# Interface edits in a nanobody designed against ribonuclease VapC

Target, ribonuclease VapC from an unclassified Sulfurimonas (possibly a single domain): MALLIDTCIIIDYLRGNSKIDLSKEEILINPVVELEILQGVRNKREQKDALRLMESFGHLEYSTQCFNLAKILILRYSLSHSLKLPDALIAASCLIYDLPLWTYNTKDFAYIEGMRIYQEGNDDGK

Starting nanobody (VHH): QVQLVESGGGLVQAEGSLRLSCLVSGDVQYVIFIGWYRQAPGKQREFVARINYGGVIKYADSVRGRFTISKDNSKKTLYLQMGSLQPEDTAVYYCRLLTLEDYWGQGTQVTVSS

Modelled complex:
């Protein structure tokens, strides 16, 4: 199953703080997640580890369509639900590519119509 | 003033086919998706199929392989081709256009007799 993975999960994995198994799923990231991971590393060793890990991921392009949809999501949800720019950019990729999102921050995305949130250990074959 | 008008519903025997149409009028901007939902008597409205901003199509599992969603931008019309219809497909079918606003059509009745 293919899914888009949020920054928080990858950072937690790189630091050994979680026991998640990334090999069970086809992992995709977009440029926003990639840049947030690289910005979030603490030293050159983590940077090298992050780069190597992300070589195993699928890398979605961030098209003009994704950016335009992110603008629409901000217009619809920013005032009502405090949707923030990185989350809008991530949600737009999920909607354009019809991918579930794996994130610890489910409340930041669940209100967005059409979003699917990946649940660890659940069958997402729907 | 966006308006959605469904047509093509009716009575059909099981295993039959119908094609629904949804004519979209007005100045449409900021589209997130357009799609079909349905509501059987006494049940909540449920998702059937949609086409998102990027053109990606999604179906509910209950209709996958039997229904086909499509659109014709030149005619401003969304379609739902329904095949292999069963009595459980009986419902009012609604067209939905999600933009900055949430637009719904009036619905068209589909009745599948056994």
């Amino acid at each position: 199953m293919a899914l888009l993975i949020d920054t928080c999960i990858i950072i937690d994995y790189l630091r050994g703080n979680s026991k998640i198994d990334l090999s069970k799923e086809e992992i995709l990231i977009n440029p926003v997640v990639e840049l947030e991971i690289l910005q979030g590393v603490r030293n050159k060793r983590e940077q090298k580890d992050a780069l190597r890990l992300m070589e195993s991921f699928g890398h979605l392009e961030y098209s003009t369509q994704c950016f335009n949809l992110a603008k629409i999501l901000i217009l619809r949800y920013s005032l009502s639900h405090s949707l923030k720019l990185p989350d809008a950019l991530i949600a737009a990729s999920c909607l354009i590519y019809d991918l579930p999102l794996w994130t610890y921050n489910t409340k930041d995305f669940a209100y967005i119509e059409g979003m699917r949130i990946y649940q660890e250990g659940n069958d997402d074959g729907k | 003033q966006v308006q959605l008008v469904e047509s093509g519903g009716g009575l059909v025997q099981a295993e039959g086919s119908l094609r629904l149409s949804c004519l979209v009028s007005g100045d449409v901007q900021y589209v997130i998706f357009i799609g079909w939902y349905r509501q059987a008597p006494g049940k909540q409205r449920e998702f059937v199929a949609r086409i998102n901003y990027g053109g990606v199509i999604k179906y509910a599992d209950s209709v996958r392989g039997r229904f086909t969603i499509s659109k014709d931008n030149s005619k401003k019309t969304l379609y739902l081709q329904m095949g292999s219809l069963q009595p459980e497909d009986t419902a009012v079918y609604y067209c939905r256009l999600l933009t900055l606003e949430d637009y719904w059509g009036q619905g068209t009745q589909v009745t599948v007799s056994s």

The site on the target comprised helical residues Gln65, Asn68, Leu69, Ile72, Leu73, Leu75, Arg76, Tyr77, Leu95 and Ile96, together with loop residues Asp98, Glu113, Gly114 and Arg116. Numbering runs sequentially along each chain and follows no antibody scheme.

All structures and outcomes described here were predicted computationally, and none was measured. Each trial edited the best design so far, termed the parent sequence, and was compared with it.

## Trial 1: L98K

Binder Leu98, in CDR3, packed against target Arg76 and Glu113. Binding with L98K was predicted to worsen sharply, and the edit was dropped. The variant could not be placed reliably on the target. Although lysine might pair with Glu113, it would also bring positive charge close to Arg76, where an uncharged hydrocarbon side chain probably fitted better.

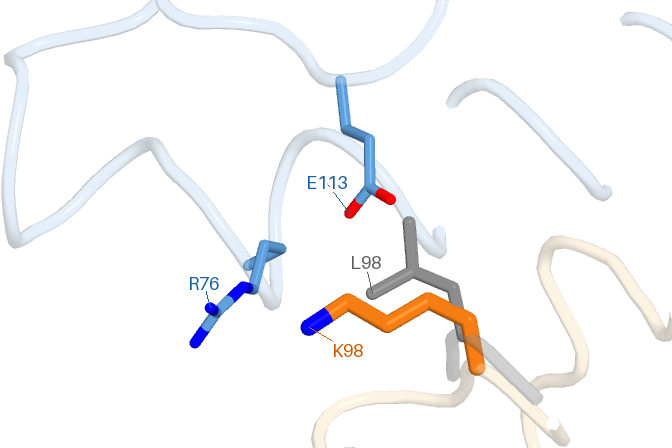
L98K near target Arg76 and Glu113, with the old side chain in gray, the new one in orange and target residues in blue. Throughout, dashed lines are the polar contacts of just the one model drawn; the text counts only contacts that most of the models share.

## Trial 2: K58G/L98R

Binder Lys58, in CDR2, lay near the like charge of target Arg116, while Leu98 rested on target Arg76 and Glu113. The predicted effect of K58G/L98R was much weaker binding, and neither edit was kept. No dependable binding geometry emerged. A second cation at position 98 may have met the same difficulty as lysine, although the glycine could also have contributed.

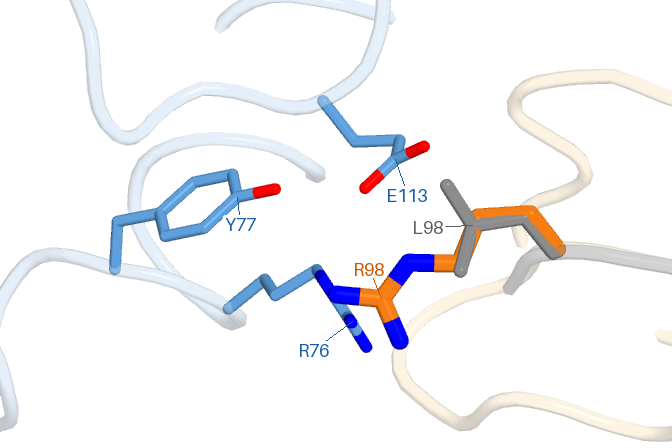
L98R, laid onto the earlier design's pose, with target Arg76, Tyr77 and Glu113.

## Trial 3: F33Y

Binder Phe33, in CDR1, lay against target Glu113. F33Y was expected to make the binder less potent than the parent sequence and was discarded. Its position on the target was uncertain. Tyrosine adds only a hydroxyl, which may have lacked room or a suitable hydrogen-bond partner.

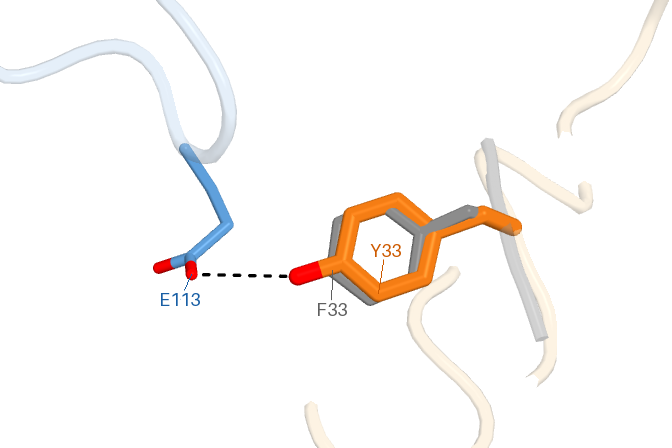
F33Y beside target Glu113.

## Trial 4: Y53F

Binder Tyr53, in CDR2, covered target Gln65, Asn68, Leu69 and Ile72. With Y53F, modelled binding suffered, so tyrosine stayed. The complex was too uncertain to assign contacts. Because phenylalanine preserves the ring, the loss suggested a role for the hydroxyl on this partly polar stretch of helix.

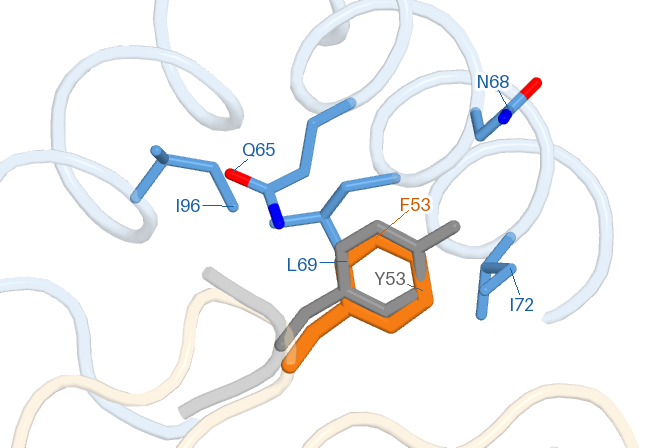
Y53F with target Gln65, Asn68, Leu69, Ile72 and Ile96.

## Trial 5: K58R

Binder Lys58 sat close to the positive charge of target Arg116. Variant K58R had higher predicted affinity and became the parent sequence.

Arg58 formed a salt bridge with target Asp98 and packed against Arg116, despite their shared charge. Binder Arg50 also gained a hydrogen bond to the backbone of target Gly114. The longer reach and flat guanidinium group of arginine probably let it engage the carboxylate while lying against another arginine.

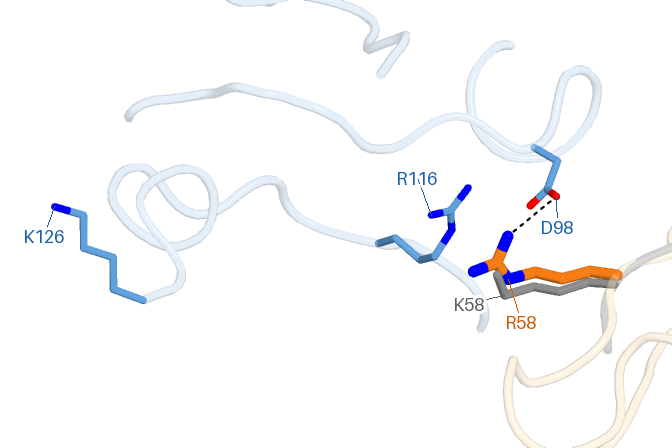
K58R with target Asp98, Arg116 and Lys126.

## Trial 6: Y30G/Y53W

Binder Tyr30, in CDR1, contacted target Ile72 and Leu75, and Tyr53 spanned target Gln65, Asn68, Leu69 and Ile72. Computed binding with Y30G/Y53W deteriorated greatly, and the pair was rejected. No convincing complex was obtained. The bulkier tryptophan, lacking a hydroxyl, may have fitted the helix poorly, or glycine may have loosened CDR1.

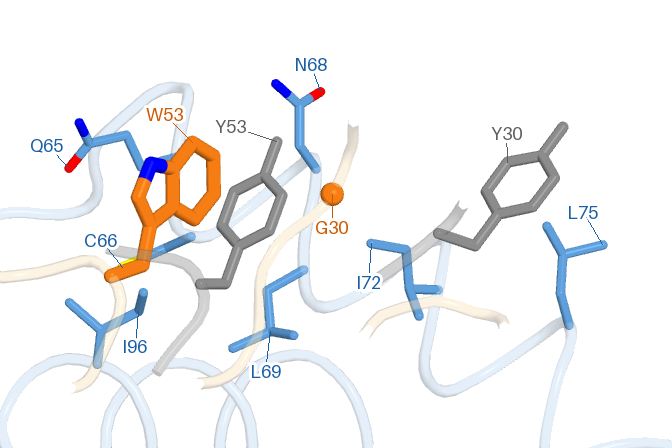
Y30G/Y53W with target residues including Gln65, Asn68, Leu69, Ile72 and Leu75.

## Trial 7: R50G/G54D

In CDR2, binder Arg50 made a salt bridge with target Asp98 and a hydrogen bond to the Gly114 backbone, whereas Gly54 only grazed target Gln65 and Ile96. R50G/G54D was predicted to weaken binding substantially and was not retained. The binding mode was unresolved. Removing the arginine and adding an acid to a loop facing Asp98 were both plausible causes.

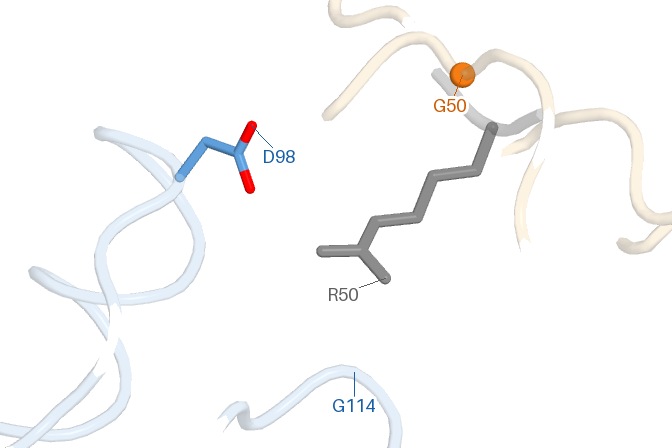
R50G near target Asp98 and Gly114.

## Trial 8: R58Y/R96N

Binder Arg58 paired with target Asp98 and leaned on Arg116, and binder Arg96, in CDR3, paired with target Glu113. R58Y/R96N rendered the modelled binder less potent, so both arginines remained. The variant had no well-defined placement. Neither neutral replacement can form a salt bridge, which may explain the decline, but their separate effects were unknown.

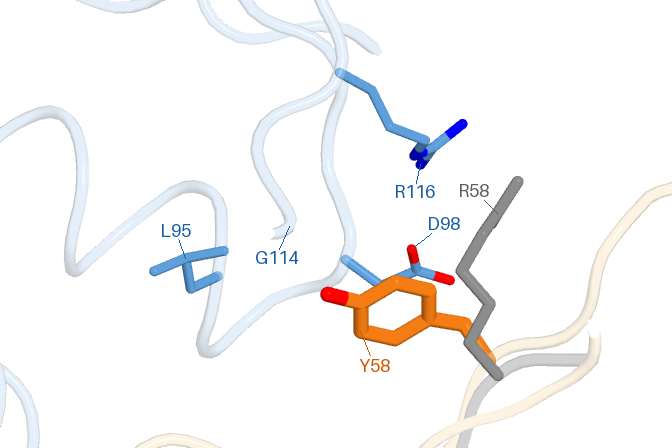
R58Y with target Leu95, Asp98, Gly114 and Arg116.

## Trial 9: T99D

Binder Thr99, in CDR3, hydrogen-bonded to target Arg76 through its backbone. Predicted binding suffered with T99D, and the edit was set aside. Asp99 kept the backbone bond but gained no salt bridge to the arginine. The contacts did not explain the loss.

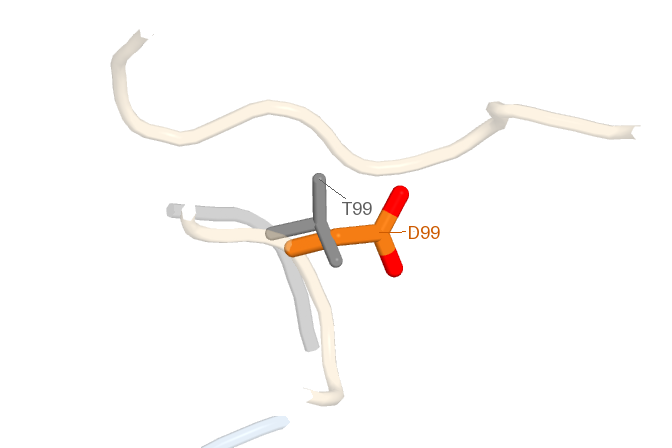
T99D, with no target residue close enough to be drawn.

## Trial 10: N52V/V56Y

In CDR2, binder Asn52 hydrogen-bonded to the backbone of target Leu95, and Val56 made only marginal contact with target Ile96 and Asp98. Variant N52V/V56Y showed much higher computed affinity and replaced the parent sequence.

Val52 packed on Leu95, while Tyr56 lay against target Gln65 and Ile96 and hydrogen-bonded to Gln65. Binder Ile32 gained contact with target Leu73 and Arg76. Meanwhile, binder Arg50 lost its bond to Gly114, and binder Asp102 came near the like charge of target Glu113. Better coverage of the nonpolar surface probably outweighed these costs, although neither edit could be credited alone.

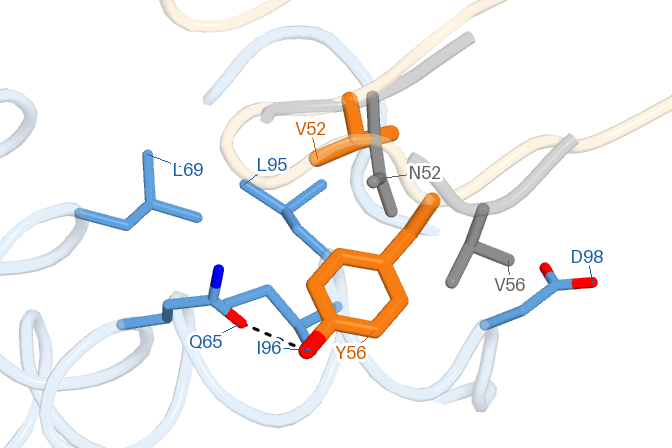
N52V/V56Y with target Gln65, Leu69, Leu95, Ile96 and Asp98.

## Trial 11: Y56L/E101S

Binder Tyr56 engaged target Gln65 and Ile96, while Glu101, in CDR3, merely brushed target Arg76. Binding with Y56L/E101S was expected to worsen, and the pair was dropped.

Leu56 packed on target Tyr97 and Asp98 instead, Ser101 remained peripheral, and binder Asp102 no longer lay close to Glu113. Losing a hydrogen-bonding side chain at position 56 may have mattered, as may removing an acid near Arg76.

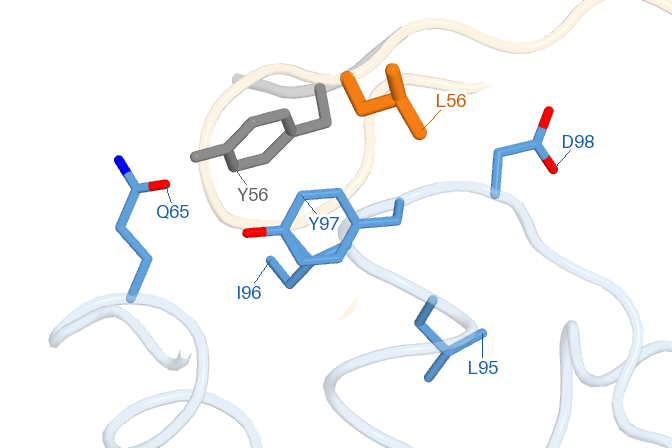
Y56L with target Gln65, Leu95, Ile96, Tyr97 and Asp98.

## Trial 12: L100F/D102Q

In CDR3, binder Leu100 packed on target Leu75 and Arg76 and made a backbone hydrogen bond to Arg76. Binder Asp102 lay near the like charge of target Glu113. The modelled effect of L100F/D102Q was far weaker binding, so neither edit was carried forward.

Phe100 kept the backbone bond and the Leu75 contact but stopped packing on Arg76, which Gln102 scarcely reached. Binder Thr99 lost its backbone bond to Arg76, and framework Tyr37 gained a hydrogen bond to Glu113. A loosened grip around Arg76 may have cost more than relieving the charge repulsion gained.

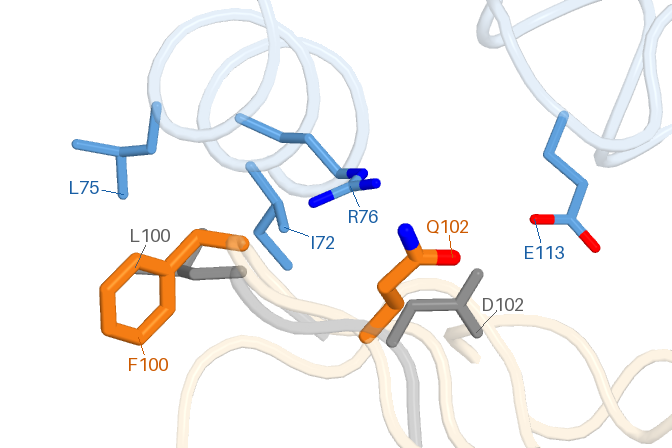
L100F/D102Q with target Ile72, Leu75, Arg76 and Glu113.

## Trial 13: E101D

Binder Glu101 lay at the fringe of the interface, just reaching target Arg76. E101D left the binder about equally potent in the prediction, and the parent sequence stood. Asp101 was similarly peripheral. Shortening a side chain with so little contact, while preserving its charge, presumably changed little.

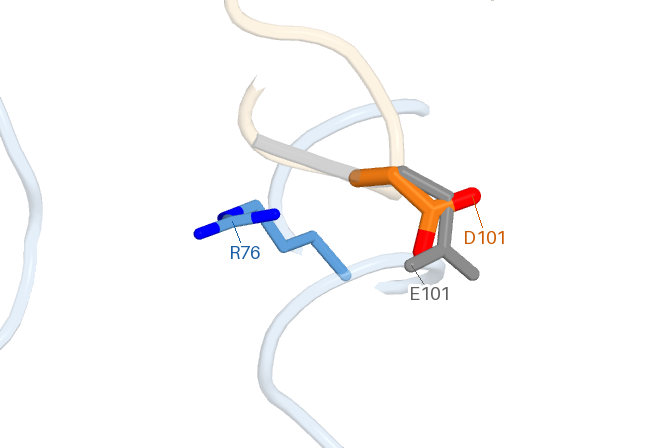
E101D near target Arg76.

## Trial 14: Y30N/Y56T

Binder Tyr30 packed on target Ile72 and Leu75, and Tyr56 contacted target Ile96 and Gln65, hydrogen-bonding to the latter. With Y30N/Y56T, predicted binding improved, and this variant became the parent sequence.

Asn30 retained only the Ile72 contact. Thr56 gave up Gln65 but packed on Ile96 and hydrogen-bonded to its backbone. Binder Arg50 regained its bond to the target Gly114 backbone and also packed on that residue. The smaller side chains may have let CDR2 settle more favorably. Neither edit was isolated, but evidently neither position required a ring.

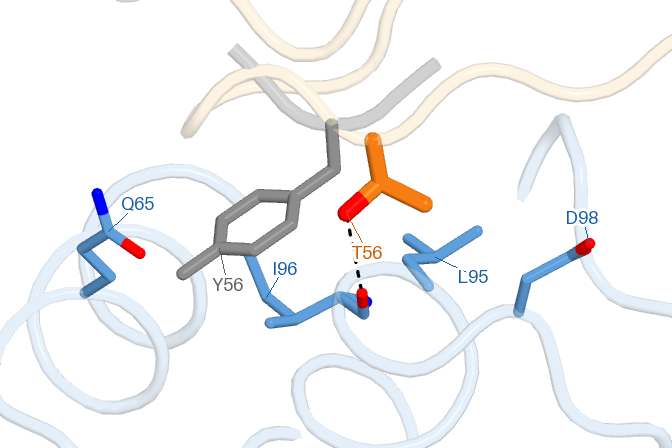
Y56T with target Gln65, Leu95, Ile96 and Asp98.

## Trial 15: F33E/T99W

Binder Phe33 rested on target Glu113, and the Thr99 backbone bonded to target Arg76. Variant F33E/T99W had far lower predicted affinity and was rejected. It could not be positioned with confidence. Glutamate probably repelled Glu113 where a nonpolar ring had packed, and tryptophan may also have disturbed CDR3.

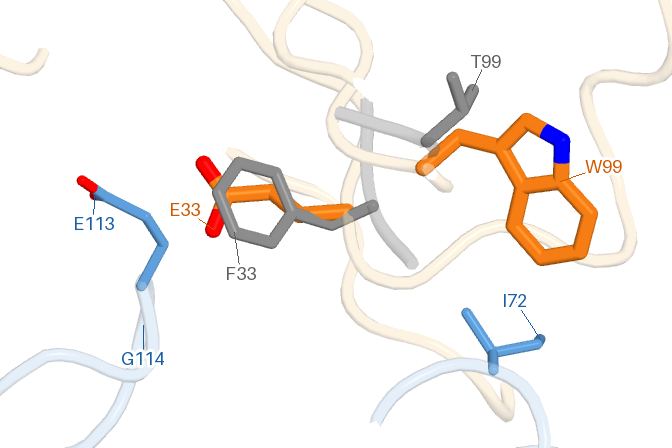
F33E/T99W with target Ile72, Glu113 and Gly114.

## Trial 16: Y53H/L98Q

Binder Tyr53 packed on target Gln65, Asn68, Leu69 and Ile72 and by now also hydrogen-bonded to Asn68. Binder Leu98 contacted target Arg76 and Glu113. Computed binding with Y53H/L98Q worsened, and both edits were discarded.

His53 kept only Leu69. Gln98 packed on Arg76 and hydrogen-bonded to Glu113, to which binder Tyr37 also gained a bond. The backbone bond to Arg76 passed from binder Leu100 to Glu101, binder Arg96 came near the like charge of Arg76, and binder Arg50 stopped packing on target Gly114. The new polar contacts apparently failed to offset the lost packing.

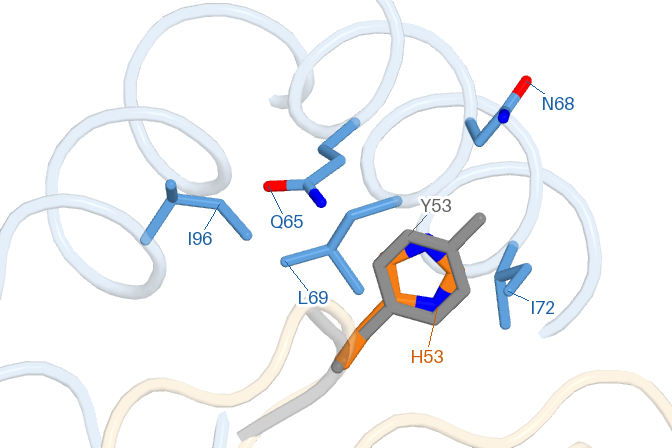
Y53H with target Gln65, Asn68, Leu69, Ile72 and Ile96.

## Trial 17: N30F/I32N

In CDR1, binder Asn30 touched target Ile72, while Ile32 packed on target Leu69, Ile72, Leu73 and Arg76. The expected effect of N30F/I32N was much weaker binding, and the parent sequence was kept.

Phe30 lay on target Leu75, and Asn32 only skimmed Leu69, Ile72 and Leu73. Binder Arg96 gained packing on target Glu113, while Arg50 lost it on target Gly114. Placing an amide on the hydrophobic helix face seemed the likelier cause, since earlier parent sequences had tolerated a ring at position 30.

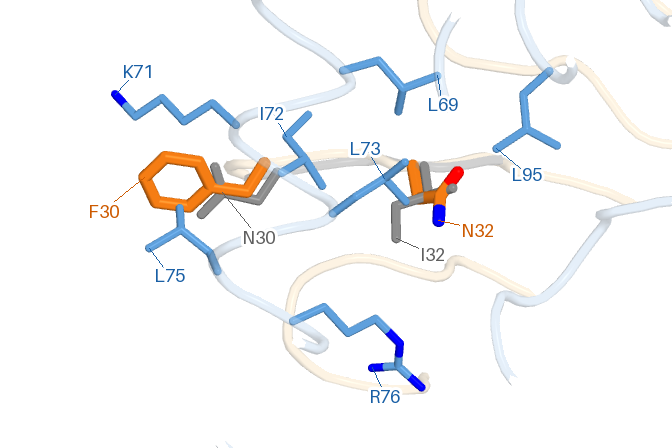
N30F/I32N with target residues including Leu69, Ile72, Leu73, Leu75 and Arg76.

## Trial 18: Y53G

Binder Tyr53 lay across target Gln65, Asn68, Leu69 and Ile72, with a hydrogen bond to Asn68. Y53G was predicted to make the binder less potent and was not adopted. Gly53 made no consistent contact with the target, so the decline probably reflected the loss of both ring packing and the hydrogen bond.

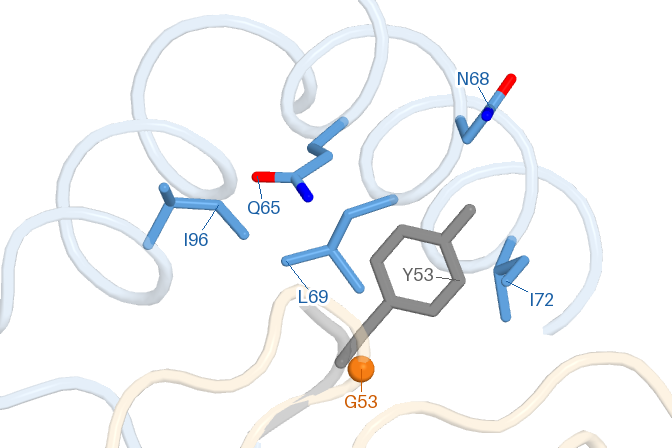
Y53G with target Gln65, Asn68, Leu69, Ile72 and Ile96.

## Final design and target preferences

The best design came from trial 14 and differed from the start by Y30N/N52V/V56T/K58R. It had a confidently modelled interface and far better predicted binding than the starting nanobody.

Final sequence: QVQLVESGGGLVQAEGSLRLSCLVSGDVQNVIFIGWYRQAPGKQREFVARIVYGGTIRYADSVRGRFTISKDNSKKTLYLQMGSLQPEDTAVYYCRLLTLEDYWGQGTQVTVSS

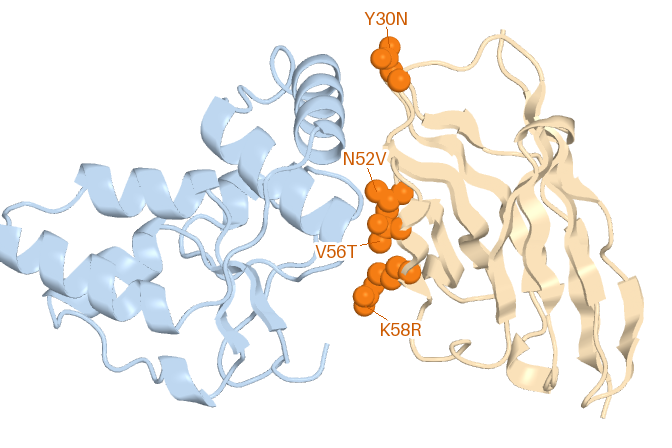
The final complex, with the target in pale blue, the binder in pale orange and side chains that differ from the start as orange spheres.

On the target's helical surface, the predictions favored nonpolar packing by binder Ile32 against Leu69, Ile72 and Leu73, and by Val52 against Leu95. Binder Tyr53 offered both a ring and a hydroxyl to the stretch from Gln65 to Ile72, and every variant that replaced it fared worse. Binder position 56 suited a side chain able to pack on target Ile96 and form a hydrogen bond, while position 30 accepted a small polar residue.

At the target's loops, the predictions favored binder arginines: Arg58 paired with Asp98, Arg96 paired with Glu113, and Arg50 bonded to the Gly114 backbone. Around target Arg76 and Glu113, they favored nonpolar binder Phe33, Leu98 and Leu100, with the backbones of Thr99 and Leu100 holding Arg76.

The clearest changes to avoid, each tested alone, were lysine at binder position 98, tyrosine at 33, aspartate at 99, and phenylalanine or glycine at 53. Paired edits also argued, less directly, against a polar residue at 32, an acid at 33, a bulkier residue at 100 and removal of the interface arginines.